# Mutating a minibinder against sialyltransferase PMO 188

The target was sialyltransferase PMO 188 from Vibrionaceae.

Target sequence: MGWGETKEYYAQQQVNVINNAINDTSPYYLGEDYDLFFKGHPAGGIINDIILGNFPDMINIPAKISFEVLMMTGMLPDTVAGIASSLYFTIPADKVNFIVFTSSDTITDREEALKSPSVQVMLMLGIVKEKDVLFWADLPDCSSGVCIDK

Starting binder: SKKRIFLDVGDPNDLNMNSEELKAEIKKRKAELRDVKKNHPDNHLLKEFFRRRIKALKAWLILVEKEEREARRAAQ

The two are predicted to dock like this:
């Protein structure tokens, strides 16, 4: 599996995460009447391009701008959602809606995945509740335009 | 008024740090906090962001070190 194949797969999973946030057939739908901002990873490259190409109305925040700087300048979000990262350690818990942890396509043991130190720290700090821990392999598939449980 | 919703793309390796990588990250963030205290002493929100992150990283390191010790014992 080459690096390009991994990036395309990862980008497709990210597109699906965003679709769950904005499609009203998803249980993770964030509602109406919002401005949607995307902050891509600085090394994201083609991943960021694919995501932005799928969501032309999404407001792009240049990846080089520190999220901490955005927050302290009064650009505090009403909510944050997306793929799990160490950024969520900085964000007040009441601003976090849902976090999706990365997983292989073949994750077969949710209880073992929950034991990982990073998930456990987020649970201990109250950043996420166990019932709200999501893995991208378990997320509904929204690629058809309707979000369908896998 | 409209809600501001931030969607962020994570790095798949960001949450797979071992104990040595975590120690280095904590050191880096402590240095950044010292810099904030020196150069932006009145910015309490920024100091709070770094303190919160360092606290979380330290808690995470404890769990990773425990996991690493258990793995070494299992390999005996």
């Amino acid at each position: 599996m080459g690096w390009g194949e991994t990036k395309e797969y990862y980008a497709q999973q990210q597109v699906n995460v965003i679709n769950n946030a904005i499609n009203d057939t998803s249980p993770y739908y964030l509602g109406e009447d919002y401005d949607l901002f995307f902050k891509g990873h600085p090394a994201g490259g083609i991943i960021n391009d694919i995501i932005l190409g799928n969501f032309p109305d999404m407001i792009n925040i240049p990846a080089k701008i520190s999220f901490e700087v955005l927050m302290m300048t009064g650009m505090l979000p009403d909510t944050v959602a997306g793929i799990a990262s160490s950024l969520y350690f900085t964000i007040p818990a009441d601003k976090v809606n849902f976090i999706v942890f990365t997983s292989s396509d073949t994750i077969t043991d949710r209880e073992e995945a929950l034991k990982s130190p990073s998930v456990q720290v987020m649970l201990m700090l109250g950043i996420v509740k166990e019932k709200d821990v999501l893995f991208w392999a378990d997320l509904p598939d929204c690629s058809s335009g309707v979000c369908i449980d896998k | 008024s409209k809600k501001r919703i931030f969607l962020d793309v994570g790095d798949p390796n960001d949450l797979n740090m071992n104990s040595e990588e975590l120690k280095a990250e904590i050191k880096k963030r402590k240095a950044e906090l010292r810099d904030v205290k020196k150069n932006h002493p009145d910015n309490h929100l920024l100091k709070e962001f770094f303190r919160r992150r360092i606290k979380a990283l330290k808690a995470w390191l404890i769990l990773v070190e425990k996991e690493e010790r258990e793995a070494r014992r299992a390999a005996q």

All structures and effects on binding described here were computed, not measured.

## Step 1: L7E, L15F, L63I

The binder's Leu7 lay against target Ile18, Leu36 and Ala81, its Leu15 against a patch including Ala84 and Phe101, and its Leu63 against Pro117, Gln120 and Val121. Predicted binding was far weaker with these mutations. No reliable complex emerged; burying glutamate among nonpolar groups was one plausible cause.

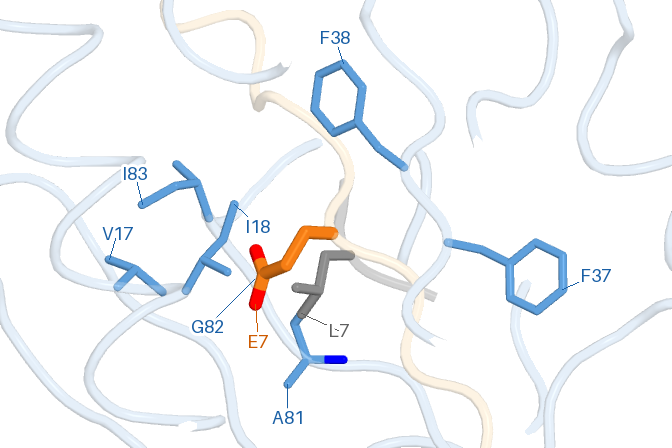
L7E near target Ile18 and Ala81, with the old side chain gray, the new one orange and target residues blue. Here and below, any dashes link polar atoms that lie close in one sampled model; a bond that most other predictions lack is treated as absent in the text.

## Step 2: I5W, D8A, A56W

On the target, Leu30, Tyr34 and Leu36 met binder Ile5, while Leu87 met binder Asp8 and Phe89 met binder Ala56. The variant was expected to be a much weaker binder. It could not be placed with confidence, perhaps because the tryptophans needed too much room.

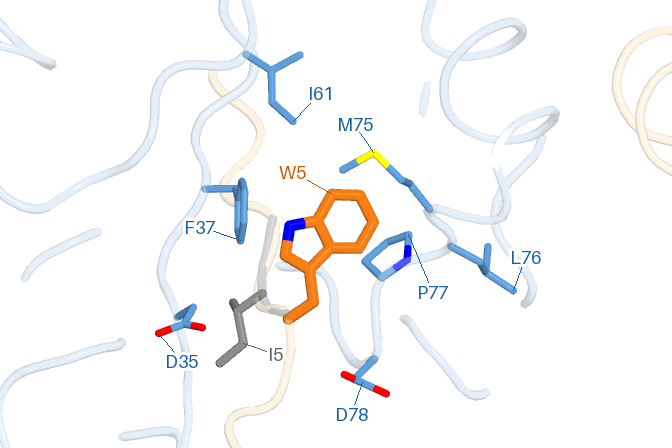
I5W with target Phe37, Ile61 and Pro77.

## Step 3: G10P, L45Y, R53Q

Binder Gly10 hydrogen-bonded to target Tyr10, Leu45 touched target Met72, and Arg53 formed a salt bridge with target Glu68. The mutations were predicted to be tolerated, with no clear gain, and were not kept. New contacts, from proline to target Ile83 and Ser85 and glutamine to Thr90, may have offset the lost salt bridge and backbone bonds.

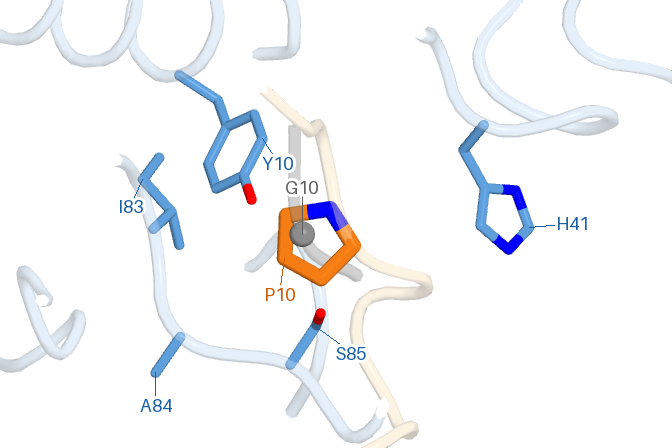
G10P with target Tyr10, Ile83 and Ser85.

## Step 4: N13G

Asn13, in a binder loop, had no lasting target contact. Glycine was predicted to strengthen binding and was carried forward. It only grazed target Met1, but binder Arg29 gained a salt bridge to target Glu68. Glycine's backbone freedom may have let the binder settle differently.

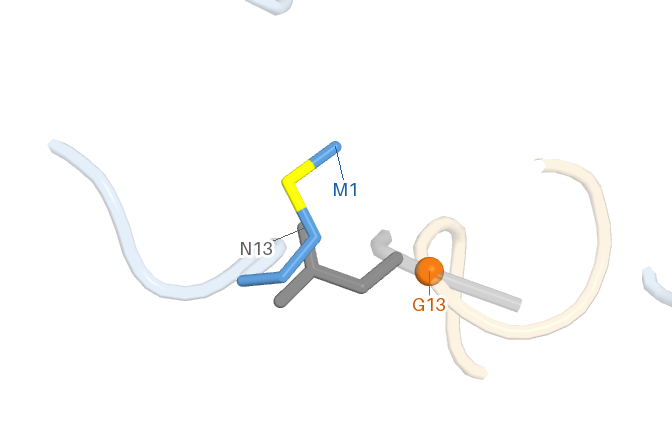
N13G with target Met1.

## Step 5: I5N, R53Y, W60L

Binder Ile5 sat on a strand paired with the target's sheet, Arg53 bonded to target Glu68, Ser86 and Thr90, and Trp60 covered target Phe89, Pro117 and Val121. This variant was predicted to bind more tightly and became the best design so far. Asparagine added a hydrogen bond to target Thr79, tyrosine kept the one to Ser86, and leucine retained most of tryptophan's partners. Binder Leu15 and Leu57 also reached target Phe89, so better packing may have contributed.

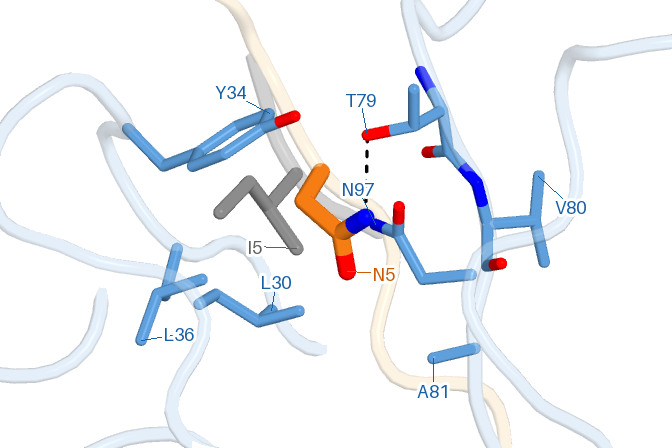
I5N with target Leu30, Tyr34 and Thr79.

## Step 6: L7I

Binder Leu7 touched target Ile18, Ala21, Leu36 and Ala81. Predicted binding was about unchanged with isoleucine, so leucine stayed. The isomer lost the alanine contacts but preserved the others and the backbone pairing, which apparently sufficed.

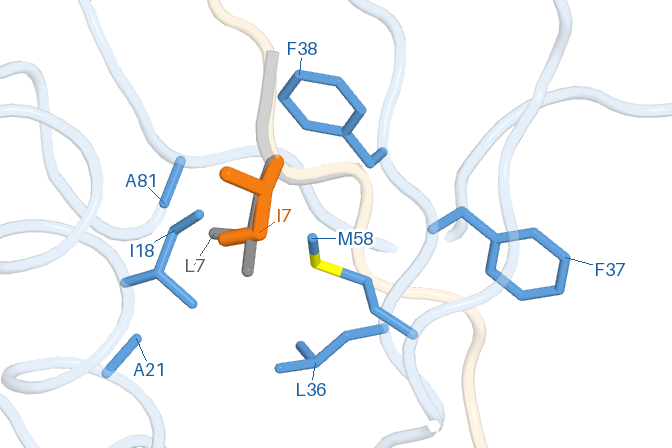
L7I with target Ile18, Ala21 and Leu36.

## Step 7: R52S, A59Y, E67V

Along the binder's second helix, Arg52 hydrogen-bonded to the backbone of target Thr90, Ala59 skimmed target Val121 and Leu125, and Glu67 met target Pro117. The set was predicted to weaken binding. Tyrosine reached target Met124 and Leu125, but the short serine lost arginine's bond, possibly the greater effect.

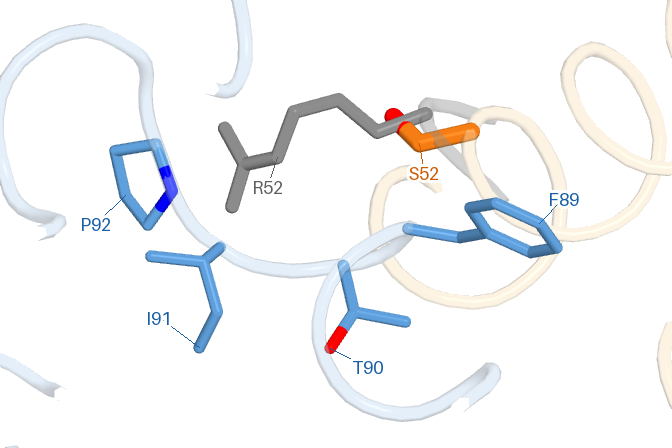
R52S with target Thr90 and Pro92.

## Step 8: K3P

The backbone of binder Lys3 hydrogen-bonded to target Asp33 and Asp35. Proline was predicted to be damaging. It rested against target Phe37 without those bonds, probably because its ring removes the amide hydrogen and constrains the chain.

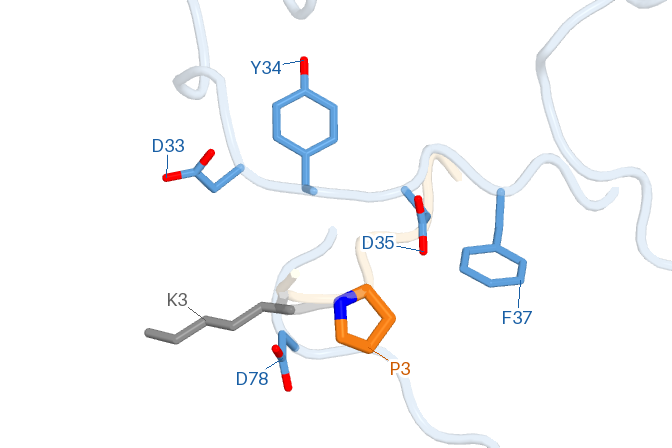
K3P with target Asp33, Asp35 and Phe37.

## Step 9: L7I, V9D, F49Y

Binder Leu7 occupied the patch around target Ile18, Val9 touched target Gln14 and Phe38, and Phe49 met target Glu68, Met71 and Thr90. Predicted binding was stronger, and all three mutations were kept. Aspartate hydrogen-bonded to target Gln14 and paired with the backbone of Lys39. Since L7I alone had been neutral, these polar bonds were a plausible, though not isolated, source of the gain.

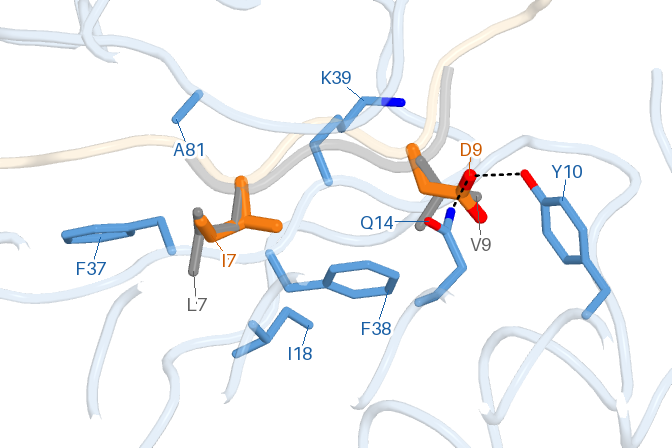
L7I and V9D with target Gln14, Ile18 and Phe38.

## Step 10: L15F

Binder Leu15 nestled among target Ala84, Ser85, Ser86, Phe89, Ser118 and Met122. The phenylalanine variant was predicted to bind more weakly. Contact with target Ala84, Ser86 and Met122 disappeared, suggesting that a flat ring fitted this hollow less well than a branched chain.

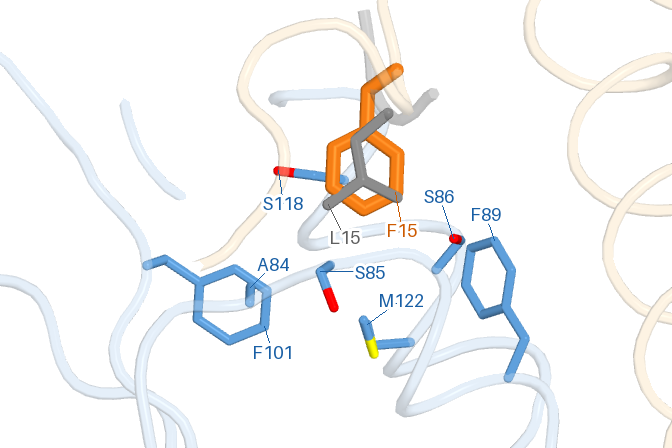
L15F with target Ala84, Phe89 and Met122.

## Step 11: F6D, L15K, A59S

Binder Phe6 lay among target Phe37, Ile61, Phe67 and Pro77, Leu15 filled its hollow, and Ala59 brushed target Val121. The result was expected to be a far weaker binder. No dependable bound arrangement was found, probably because charges had been introduced at largely nonpolar sites.

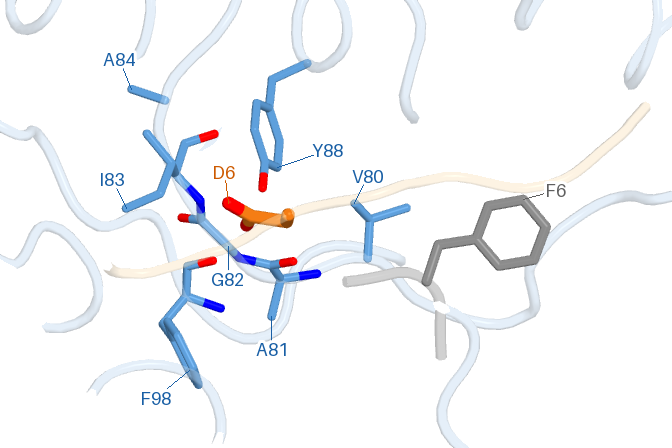
F6D, overlaid on the earlier design's pose, with target Val80, Ile83 and Tyr88.

## Step 12: D8L, P12L, A56V

Binder Asp8 hydrogen-bonded to target Ser85, Pro12 grazed target Ala84, and Ala56 touched target Phe89. Together the mutations were predicted to weaken binding. The larger side chains added contacts with target Val80, Tyr88, Thr102 and Leu125, while the Ser85 bond vanished. The contacts alone did not settle the cause.

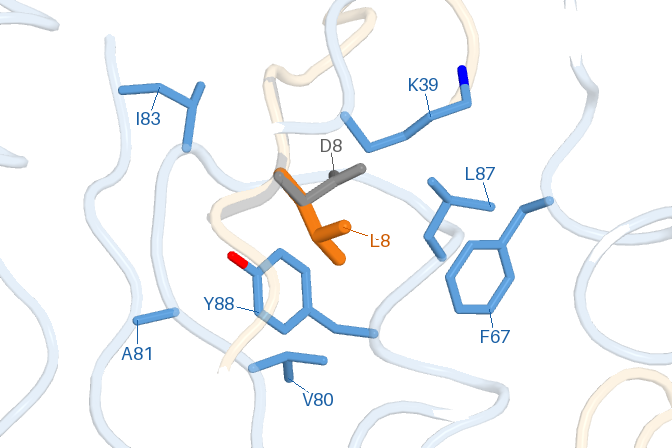
D8L with target Val80, Leu87 and Tyr88.

## Step 13: D8Y, K27R, L45D

Binder Asp8 met target Ser85 and Leu87, Lys27 had no steady partner, and Leu45 only brushed target Met71 and Leu76. This combination was predicted to be advantageous and became the best design so far. Tyrosine lay against target Lys39 and Leu87, also without the Ser85 bond, which was therefore apparently dispensable. The other two positions gained nothing, leaving the improvement largely unexplained.

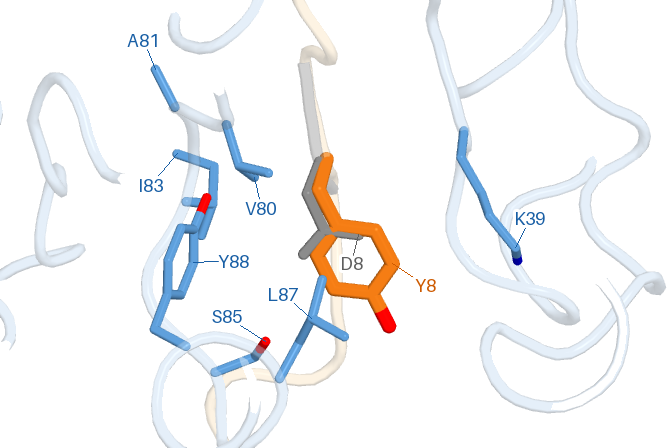
D8Y with target Lys39, Ser85 and Leu87.

## Step 14: R4P, D14G, A59L

Binder Arg4 bonded to target Leu76, Asp78 and Thr79, Asp14 bonded to target Ser86, and Ala59 touched target Val121. The variant was predicted to bind more tightly and was adopted.

Leucine spread over target Val121, Met124 and Leu125, and proline moved beside target Glu32, Tyr34 and Asp35. The binder's strand slipped by one residue: Asn5 took over the former backbone pairing of Arg4, Phe6 the site of Asn5, and Ile7 the pocket of Phe6. The new register, the added helix packing or both could account for the gain.

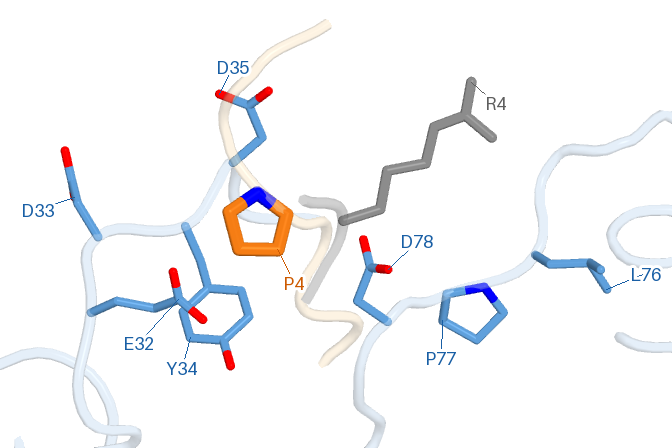
R4P with target Glu32, Tyr34 and Asp78.

## Step 15: F6I, Y53S, V64W

Binder Phe6 now reached target Ala21, Ile22, Leu30 and Tyr34, Tyr53 covered target Ser86, Phe89 and Thr90, and Val64 met target Pro117. Predicted binding became much weaker. Isoleucine missed target Ala21 and Ile22, serine made only glancing contact, and tryptophan found no new partner. Shrinking both aromatic residues probably left their sites underfilled.

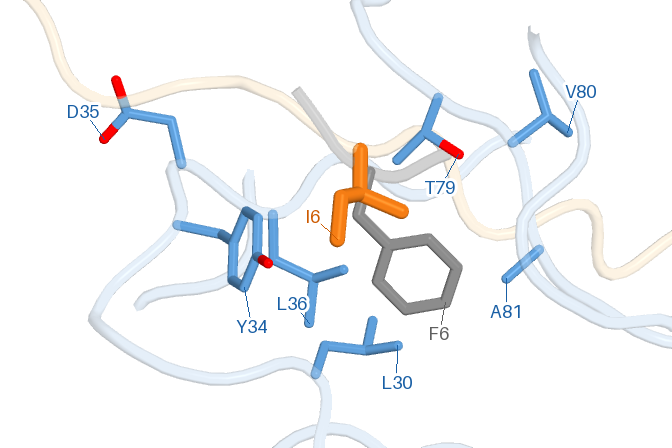
F6I with target Leu30, Tyr34 and Leu36.

## Step 16: P4R, G14D, Y49F

Binder Pro4 sat by target Glu32 and Tyr34, Gly14 skimmed target Ser86, and Tyr49 touched target Phe67, Glu68 and Thr90. These reversions were predicted to be damaging. Arginine and aspartate recovered their earlier bonding partners, but binder Lys3 lost its salt bridge to target Asp33. A return to the older strand register may have been responsible.

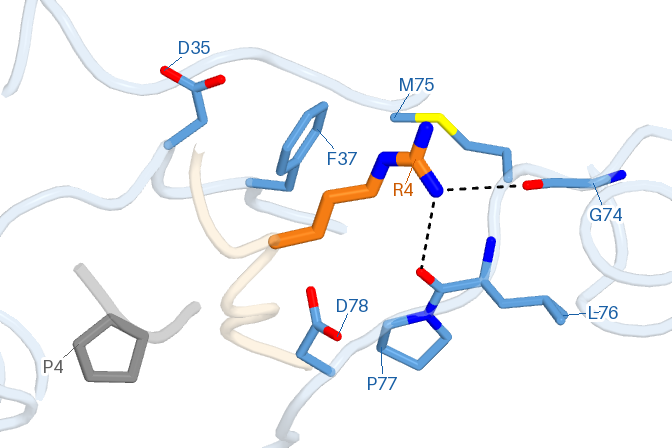
P4R, with the old binder overlaid on the new pose, near target Phe37, Leu76 and Asp78.

## Step 17: N5P, P12V, E67D

Binder Asn5 paired with the backbone of target Asp78 and Thr79, Pro12 touched target His41 and Ile83, and Glu67 met target Pro117. The variant was predicted to bind far more weakly. Aspartate kept its contact, but valine loosened and the new proline made no backbone bonds. Proline, unable to donate such a bond, probably disrupted the strand pairing.

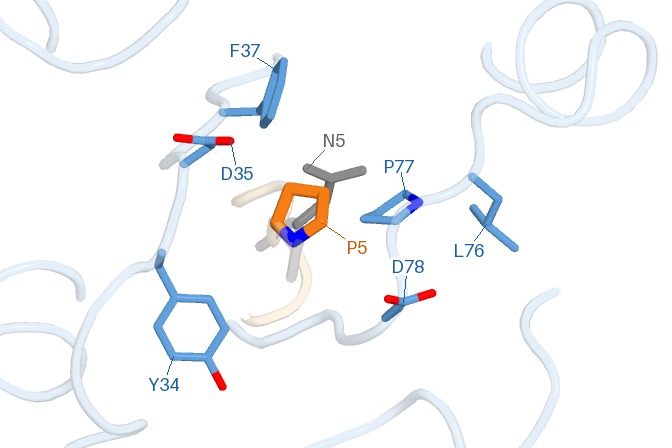
N5P with target Phe37, Pro77 and Asp78.

## The resulting design and what the predictions favored

The best design overall came from step 14 and was expected to be a far stronger binder than the starting one. It carried R4P, I5N, L7I, D8Y, V9D, N13G, D14G, K27R, L45D, F49Y, R53Y, A59L and W60L.

Final binder: SKKPNFIYDGDPGGLNMNSEELKAEIRKRKAELRDVKKNHPDNHDLKEYFRRYIKALKLLLILVEKEEREARRAAQ

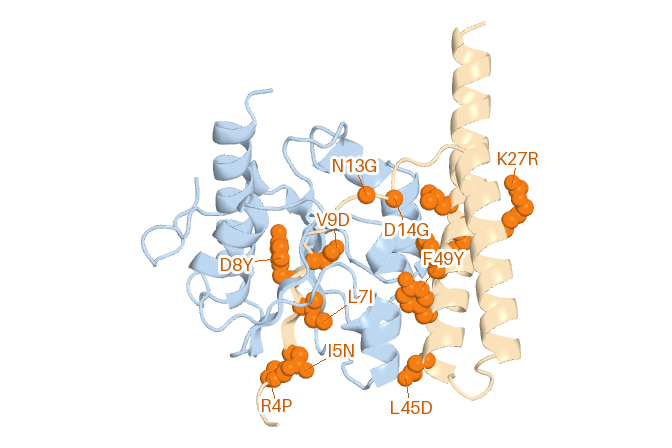
The final complex, with the target pale blue, the binder pale orange and side chains changed from the start as orange spheres.

The predictions favored a binder whose residues 4 to 10 paired with the target's backbone on both sides. In the final register this meant an aromatic residue at 6 near target Ile22, a nonpolar one at 7 near Ile61 and Phe67, and hydrogen-bonding side chains at 8 and 9, toward Gln14 and toward Ser85 and Tyr88 respectively. Binder Lys3 complemented target Asp33 and Asp35.

Beyond the strand, the models favored leucine at binder position 15, a long hydrogen-bond donor at 52, tyrosine at 53 and leucines at 59 and 60, together covering the target around Phe89, Thr90 and Val121. They disfavored phenylalanine at 15 and proline where the backbone had to donate a hydrogen bond. Judging from combined mutations, they also disfavored charges in nonpolar pockets and smaller replacements for the aromatic residues at 6 and 53.